# Interface changes in a nanobody designed against a heavy metal-responsive transcriptional regulator

The target was a heavy metal-responsive transcriptional regulator from an unclassified Synechococcus.

Target sequence: MKIGALAGRSGLPVKTLRYYEDLGLLPAVGRSEGGYRLFGEESLRRLEFIRRLKSLGLTLDDIQECLAVHDAGELPCVDIQRQLQRQIDLVDERLRELRLFRRELQSLLQNWQSDPAPNTAVICPNLNV

Starting nanobody, numbered sequentially along the chain: QVQLVESGGGLVQPGRSLRLSCAASGYDLSEYITAWYRQAPGKQRELVASISSRGRTNYADSVKGRFTISRDNGKNTVYLQMNSLKPEDTAVYYCNVDDPDYWGQGTQVTVSS

All structures and binding effects were predicted from modelled interfaces, and none was measured.

## CDR2 and CDR3 at the polar surface

The first variant combined S52E and N58S in the binder's CDR2. S52 had grazed target D61, Q64 and E65, and N58 had hydrogen-bonded to the backbone of target D22. Compared with the starting design, the pair produced much looser predicted binding. No reliable complex was modelled. A glutamate beside two target carboxylates may have been repelled, and serine may have been too short to reach D22, but the effects were not separated.

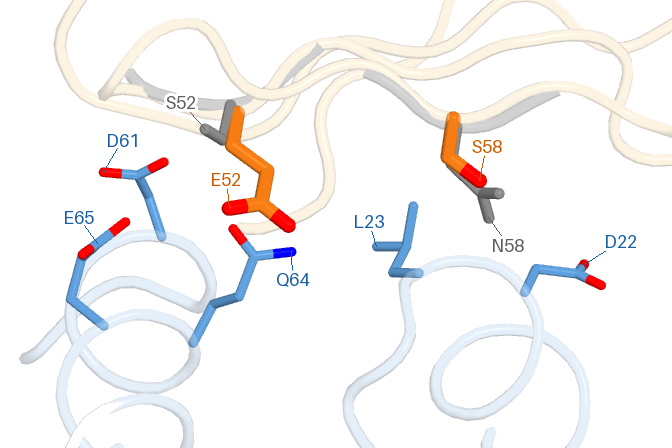
S52E and N58S overlaid on the earlier design's pose near target D22, L23, D61, Q64 and E65, with old side chains gray, new ones orange and target residues blue. Here and below, any dashes link polar atoms that lie close in one sampled model; the discussion ignores those that don't recur across predictions.

S53H replaced a CDR2 serine that hydrogen-bonded to target D61 through both its backbone and its hydroxyl. The change was a large loss for predicted binding, and the binder could not be placed with confidence. A small hydroxyl-bearing residue probably let the loop sit close to the carboxylate in a way that an imidazole ring could not.

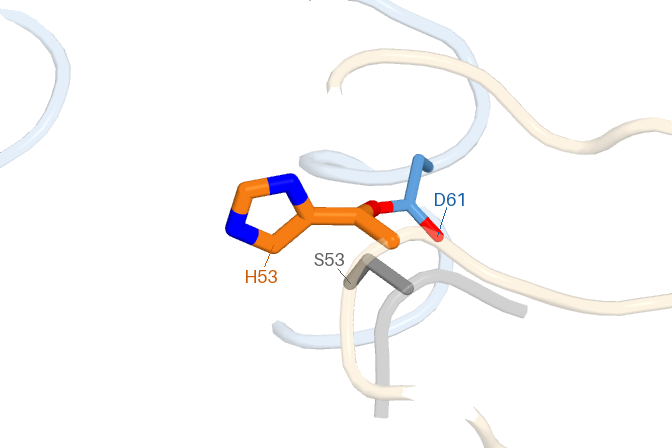
S53H in the binder, with target D61.

In CDR3, D98N and D99Q exchanged two acids for amides. Both aspartates had made backbone hydrogen bonds to target Y19, and D98 had also rested against target L60 and hydrogen-bonded to its backbone. In our computational screen, the pair was predicted to weaken binding sharply. The variant had no dependable binding geometry. A neutral amide generally accepts hydrogen bonds less strongly than a carboxylate, which may have mattered at position 98, although D99Q could also have contributed.

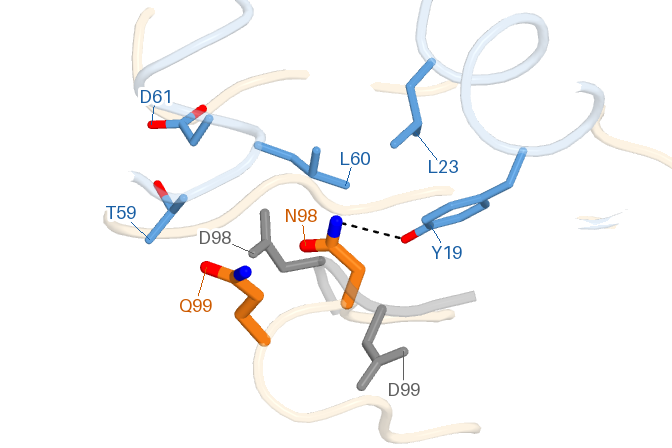
D98N and D99Q, with target Y19, L23, T59, L60 and D61.

S52A and D101S removed the hydroxyl from the serine near target D61, Q64 and E65, along with the CDR3 carboxylate that formed a salt bridge with target K15. Modelled binding was far looser than for the starting design, and the new contacts could not be established. Loss of the charge pair was a plausible cause, but the serine hydroxyl may have mattered too.

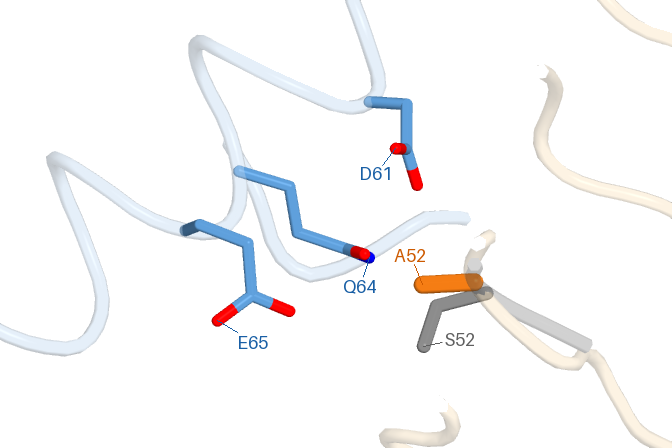
S52A, with target D61, Q64 and E65.

S50V enlarged a CDR2 serine in light contact with target L23, while D101N neutralized the partner of target K15. Together they were a large predicted loss for binding, with no well-defined complex. Asparagine cannot form a salt bridge, and the branched valine may have crowded its surroundings, so either change could have been responsible.

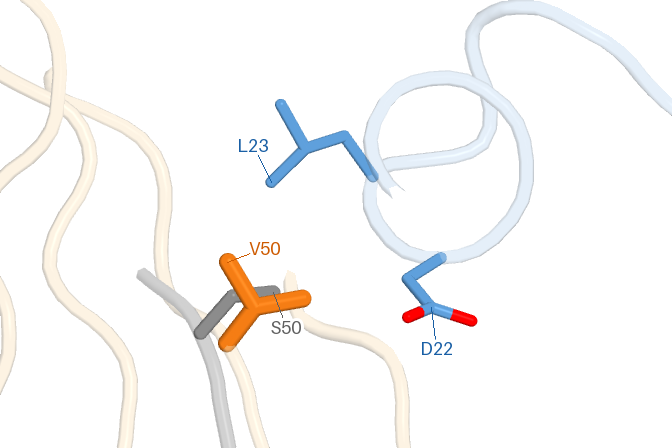
S50V, with target D22 and L23.

R54I and N96M put hydrophobic side chains at two polar contacts. Binder R54 had lain against target E65 in a salt bridge, and binder N96 had packed against and hydrogen-bonded to target Y19. The combination was predicted to weaken binding greatly. It yielded no trustworthy pose, perhaps because neither replacement could reproduce the polar interaction of the original residue.

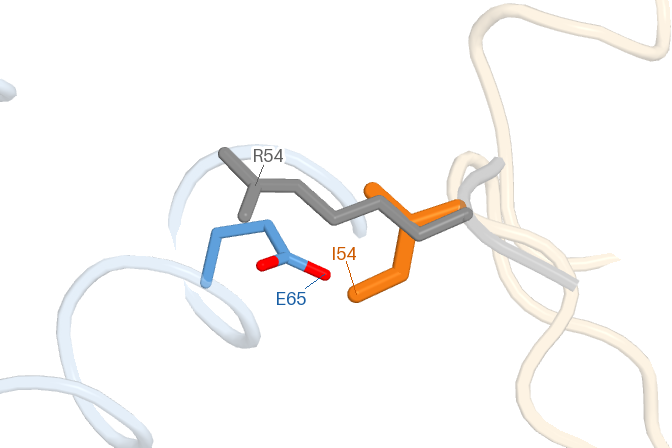
R54I overlaid on the earlier design's pose, with target E65.

## The loops around target Y19 and T59 to D61

E31G removed a CDR1 side chain at a position that only brushed target T59 and D61. Compared with the starting design, it produced tighter predicted binding and was carried forward. G31 had the same marginal contacts, so these did not explain the gain. Less negative charge near D61 or greater loop flexibility may have helped in this particular sequence background.

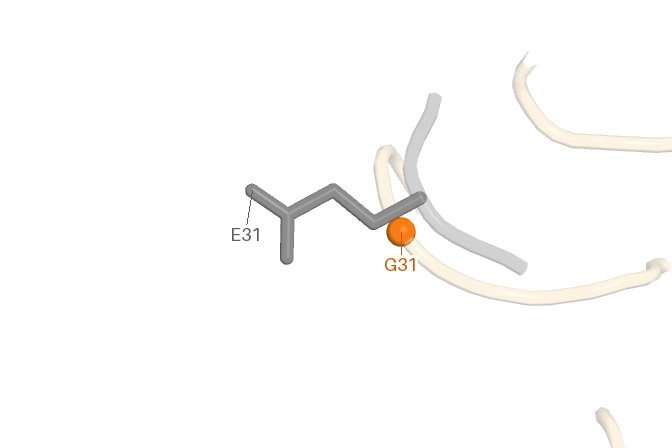
E31G in the binder, with no target residue close enough to be drawn.

On the G31 design, D99Y replaced the residue whose backbone hydrogen-bonded to target Y19, and D101E lengthened the acid paired with target K15. The pair was a large loss for computed binding and gave no reliable structure. Because glutamate kept the charge at position 101, distortion of CDR3 by the bulky tyrosine seemed the likelier cause, though this variant alone could not show it.

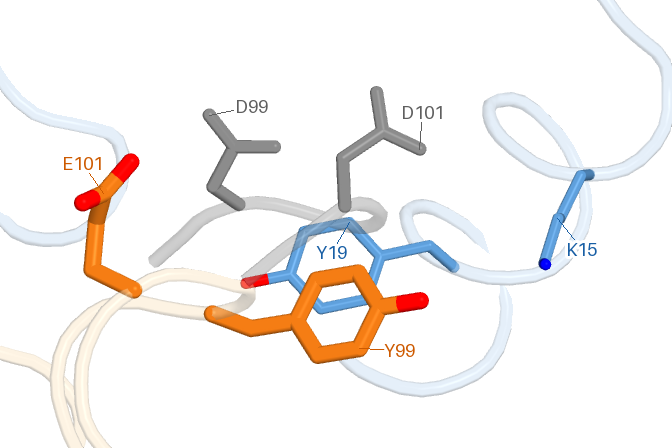
D99Y and D101E, with target K15 and Y19.

The next variant combined G55L, at a CDR2 position without persistent target contact, and D98E, at the aspartate that engaged target Y19 and L60. In the screen, it was predicted to strengthen binding, and both changes were kept.

E98 preserved the earlier contacts and added a hydrogen bond to the backbone of target D61. The longer side chain may have better reached the exposed backbone amides at the start of that helix, a favorable site for a carboxylate. L55 still made no steady contact, but binder R54 no longer lay near the like charge of target R82. Neither change was tested alone, so the gain belonged to the pair.

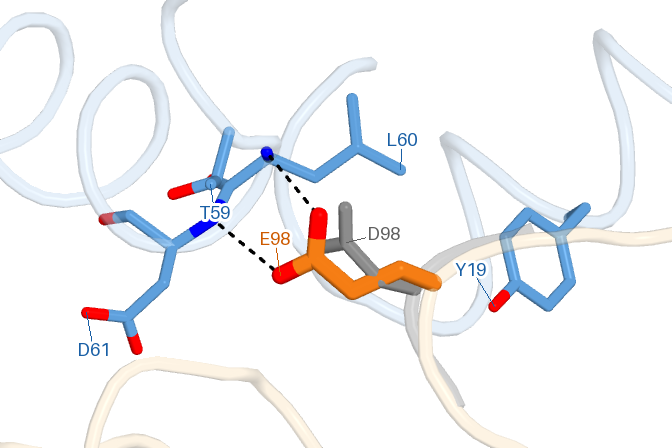
D98E, with target Y19, T59, L60 and D61.

Y32R and N58R introduced two arginines. Binder Y32 had rested on target T59, while N58, in the best design so far, only skimmed target D22, L23 and G24. Relative to that design, the pair produced tighter modelled binding, and both arginines were carried forward.

R58 hydrogen-bonded to the backbone of D22 and lay along L23 and G24, contacts suited to a long side chain tipped with hydrogen-bond donors. R32 touched target T59 and D61 only lightly. Elsewhere, binder G31 gained a backbone hydrogen bond to T59, and binder R56 lost its packing against target Q64. The new contacts and the added positive charge near an acidic surface may both have helped, but each arginine's share was unresolved.

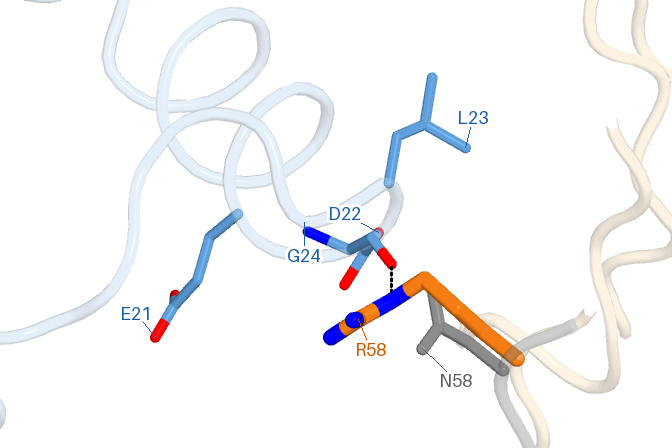
N58R, with target E21, D22, L23 and G24.

## CDR1 and CDR2 at the edge of contact

R32F and S50G altered two lightly engaged binder residues, R32 near target T59 and D61, and S50 near target L23. They were a large predicted loss for binding, and the variant's placement was uncertain. Phenylalanine removed a positive charge near D61, and glycine may have loosened the strand leading into CDR2. The sparse original contacts did not explain the size of the effect.

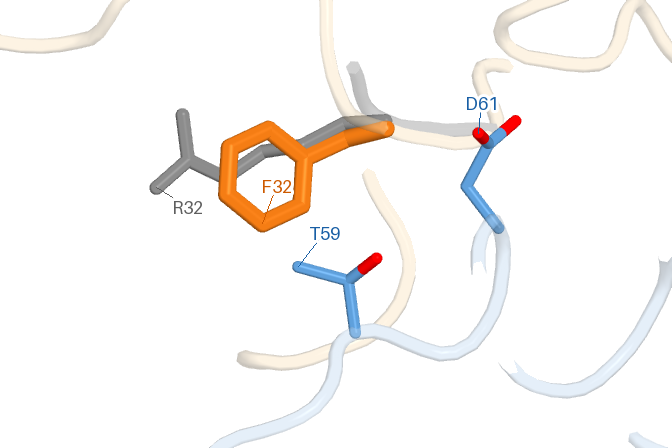
R32F overlaid on the earlier design's pose, with target T59 and D61.

S52G removed the side chain of a serine that now grazed target D61 and Q64. It was predicted to weaken binding and was not kept. G52 remained marginally in contact with D61 but no longer reached Q64. The serine may have helped to hold the shape of CDR2, giving it a larger role than its faint contacts suggested.

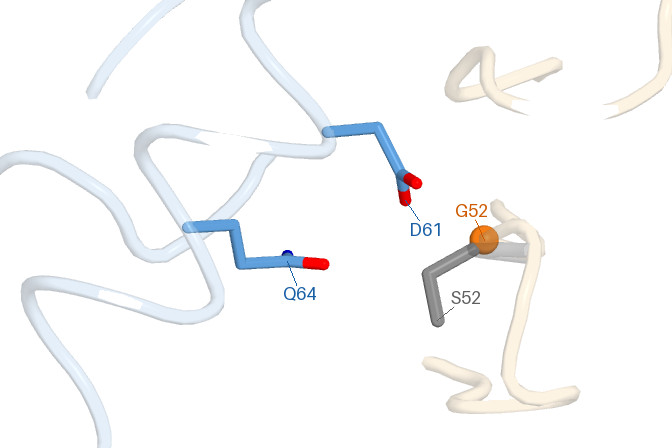
S52G, with target D61 and Q64.

G31E restored the original glutamate where glycine now made a backbone hydrogen bond to target T59. Compared with the best design so far, it produced about equivalent predicted binding, and G31 was retained. E31 lacked that hydrogen bond and sat near the like charge of target D61, but it formed a salt bridge with target R86. These effects may have cancelled, suggesting that the earlier advantage of glycine depended on the surrounding sequence.

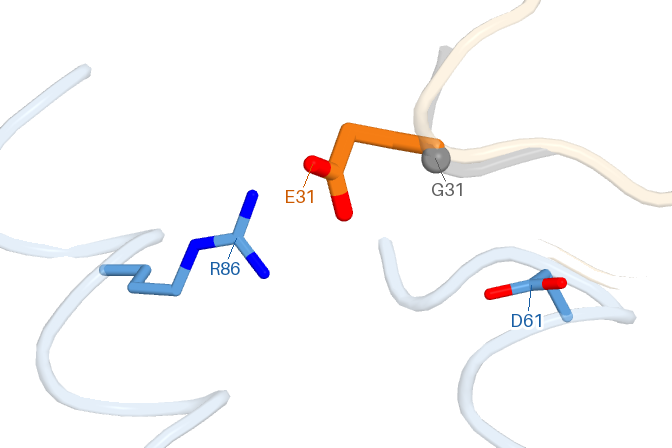
G31E, with target D61 and R86.

## The surface around target Y19 and L23

G31Y and N96W placed aromatic rings at the glycine bonded to target T59 and at the asparagine that packed against and hydrogen-bonded to target Y19. The pair was a large loss for modelled binding.

Y31 only brushed target T59 and D61, and W96 packed against target L23 instead of Y19. Binder E98, D99 and P100 lost their contacts with Y19, and E98 came near the like charge of D61. New packing of binder W103 on Y19 and of binder R56 on target Q64 did not make up the difference. Tryptophan may have displaced CDR3, although a cost from Y31 could not be excluded.

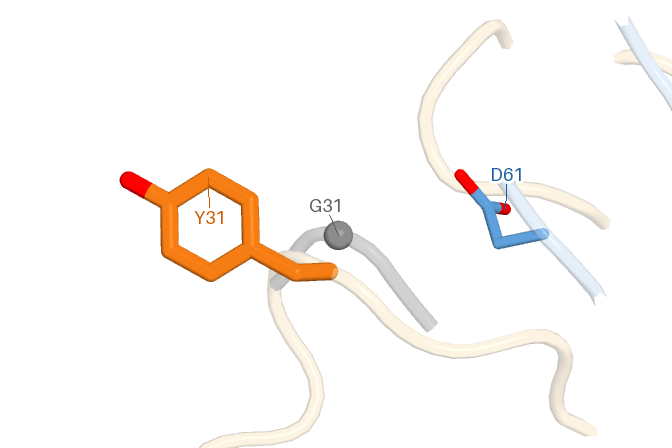
G31Y, with target D61.

N96R changed the same partner of target Y19 on its own. In our screen, it was predicted to weaken binding severely. R96 still lay against Y19 but without the hydrogen bond. Binder Y37 also lost its packing against target Y19 and D22, and binder G31 lost its bond to target T59. Together with the methionine and tryptophan variants, this suggested that position 96 suited a compact polar residue and that longer ones disturbed the surrounding fit.

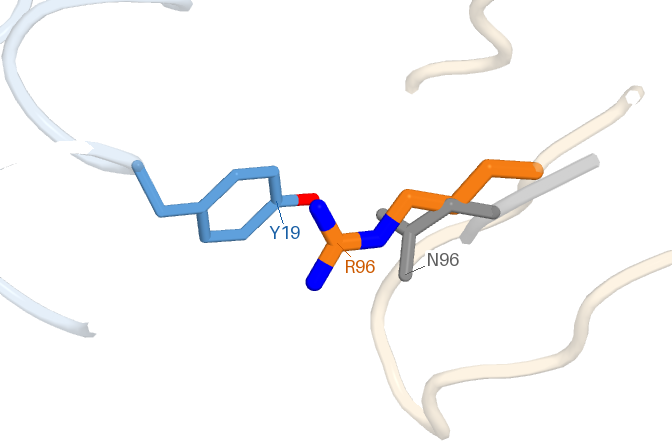
N96R, with target Y19.

R32Y restored tyrosine where arginine grazed target T59 and D61, and S50R enlarged the serine that skimmed target L23. Computed binding was much looser than for the best design so far, with no confidently modelled complex. Since Y32 had been accommodated in earlier designs, crowding by R50 was the more plausible cause, but losing R32 may have added to it.

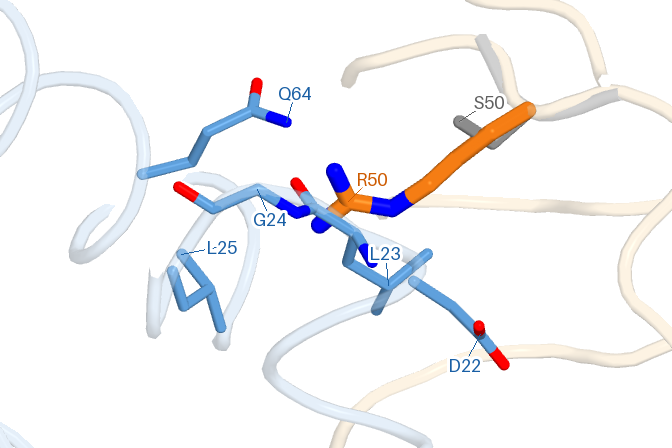
S50R overlaid on the earlier design's pose, with target D22, L23, G24, L25 and Q64.

## The charges at target K15 and D61

D101E, made alone, lengthened the binder acid that formed a salt bridge with target K15. The change was roughly binding-neutral in the prediction, and D101 was retained. E101 kept the salt bridge and also packed against the lysine. Charge therefore appeared to matter more than length here, which pointed to D99Y as the likelier problem in the earlier pair, albeit in a different background.

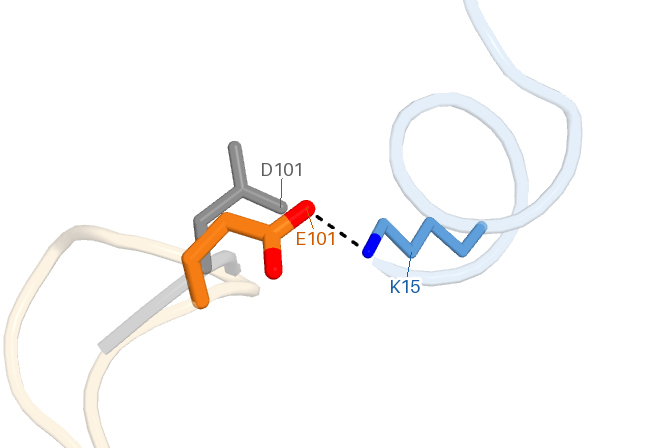
D101E, with target K15.

S52D and S53R replaced the serine grazing target D61 and Q64 and its neighbor, which hydrogen-bonded to D61. The pair was predicted to weaken binding greatly, and no dependable pose emerged. Aspartate may have been repelled by the acidic helix. Arginine offered a complementary charge but, like histidine, may have been too large for the close approach that S53 allowed.

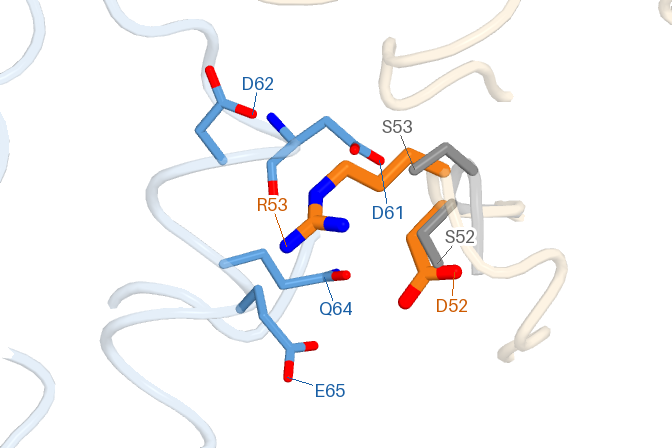
S53R and S52D overlaid on the earlier design's pose, with target D61, D62, Q64 and E65.

## The whole interface

The best design overall carried E31G, Y32R, G55L, N58R and D98E. Its interface was modelled with confidence, and its predicted binding was far better than that of the starting nanobody.

Final sequence: QVQLVESGGGLVQPGRSLRLSCAASGYDLSGRITAWYRQAPGKQRELVASISSRLRTRYADSVKGRFTISRDNGKNTVYLQMNSLKPEDTAVYYCNVEDPDYWGQGTQVTVSS

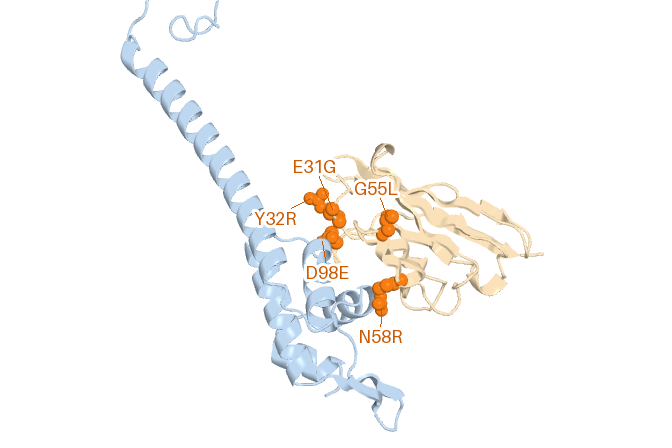
The whole final complex, with the target pale blue, the binder pale orange and side chains that differ from the start shown as orange spheres.

The predictions favored a binder that engaged two helical patches. On the first, target Y19 was held by a compact polar N96, the backbones of E98 and D99, and packing from P100 and framework Y37. Binder Y37 and L47 met target D22, binder Q44 hydrogen-bonded to target R18, and either acid at position 101 paired with target K15. Arginine at position 58, introduced together with R32, extended the contact along target D22 to G24.

On the second patch, the models favored a carboxylate at position 98 directed at the backbone of target L60 and D61, a small hydrogen-bonding serine at position 53 against D61, and positive R54 and R56 opposite target E65. The binder's hydrophobic I33 spanned both patches, touching target L23, L60, D61 and Q64. G31 added a backbone bond to target T59, although glutamate served about equally well in the final background.

The predictions disfavored bulky replacements at positions 53 and 96 and removal of the S52 side chain. Variants that placed an acid at position 52, replaced S50, R54 or D99, or neutralized position 98 or 101 were also predicted to bind much more weakly, though those changes were only examined in pairs.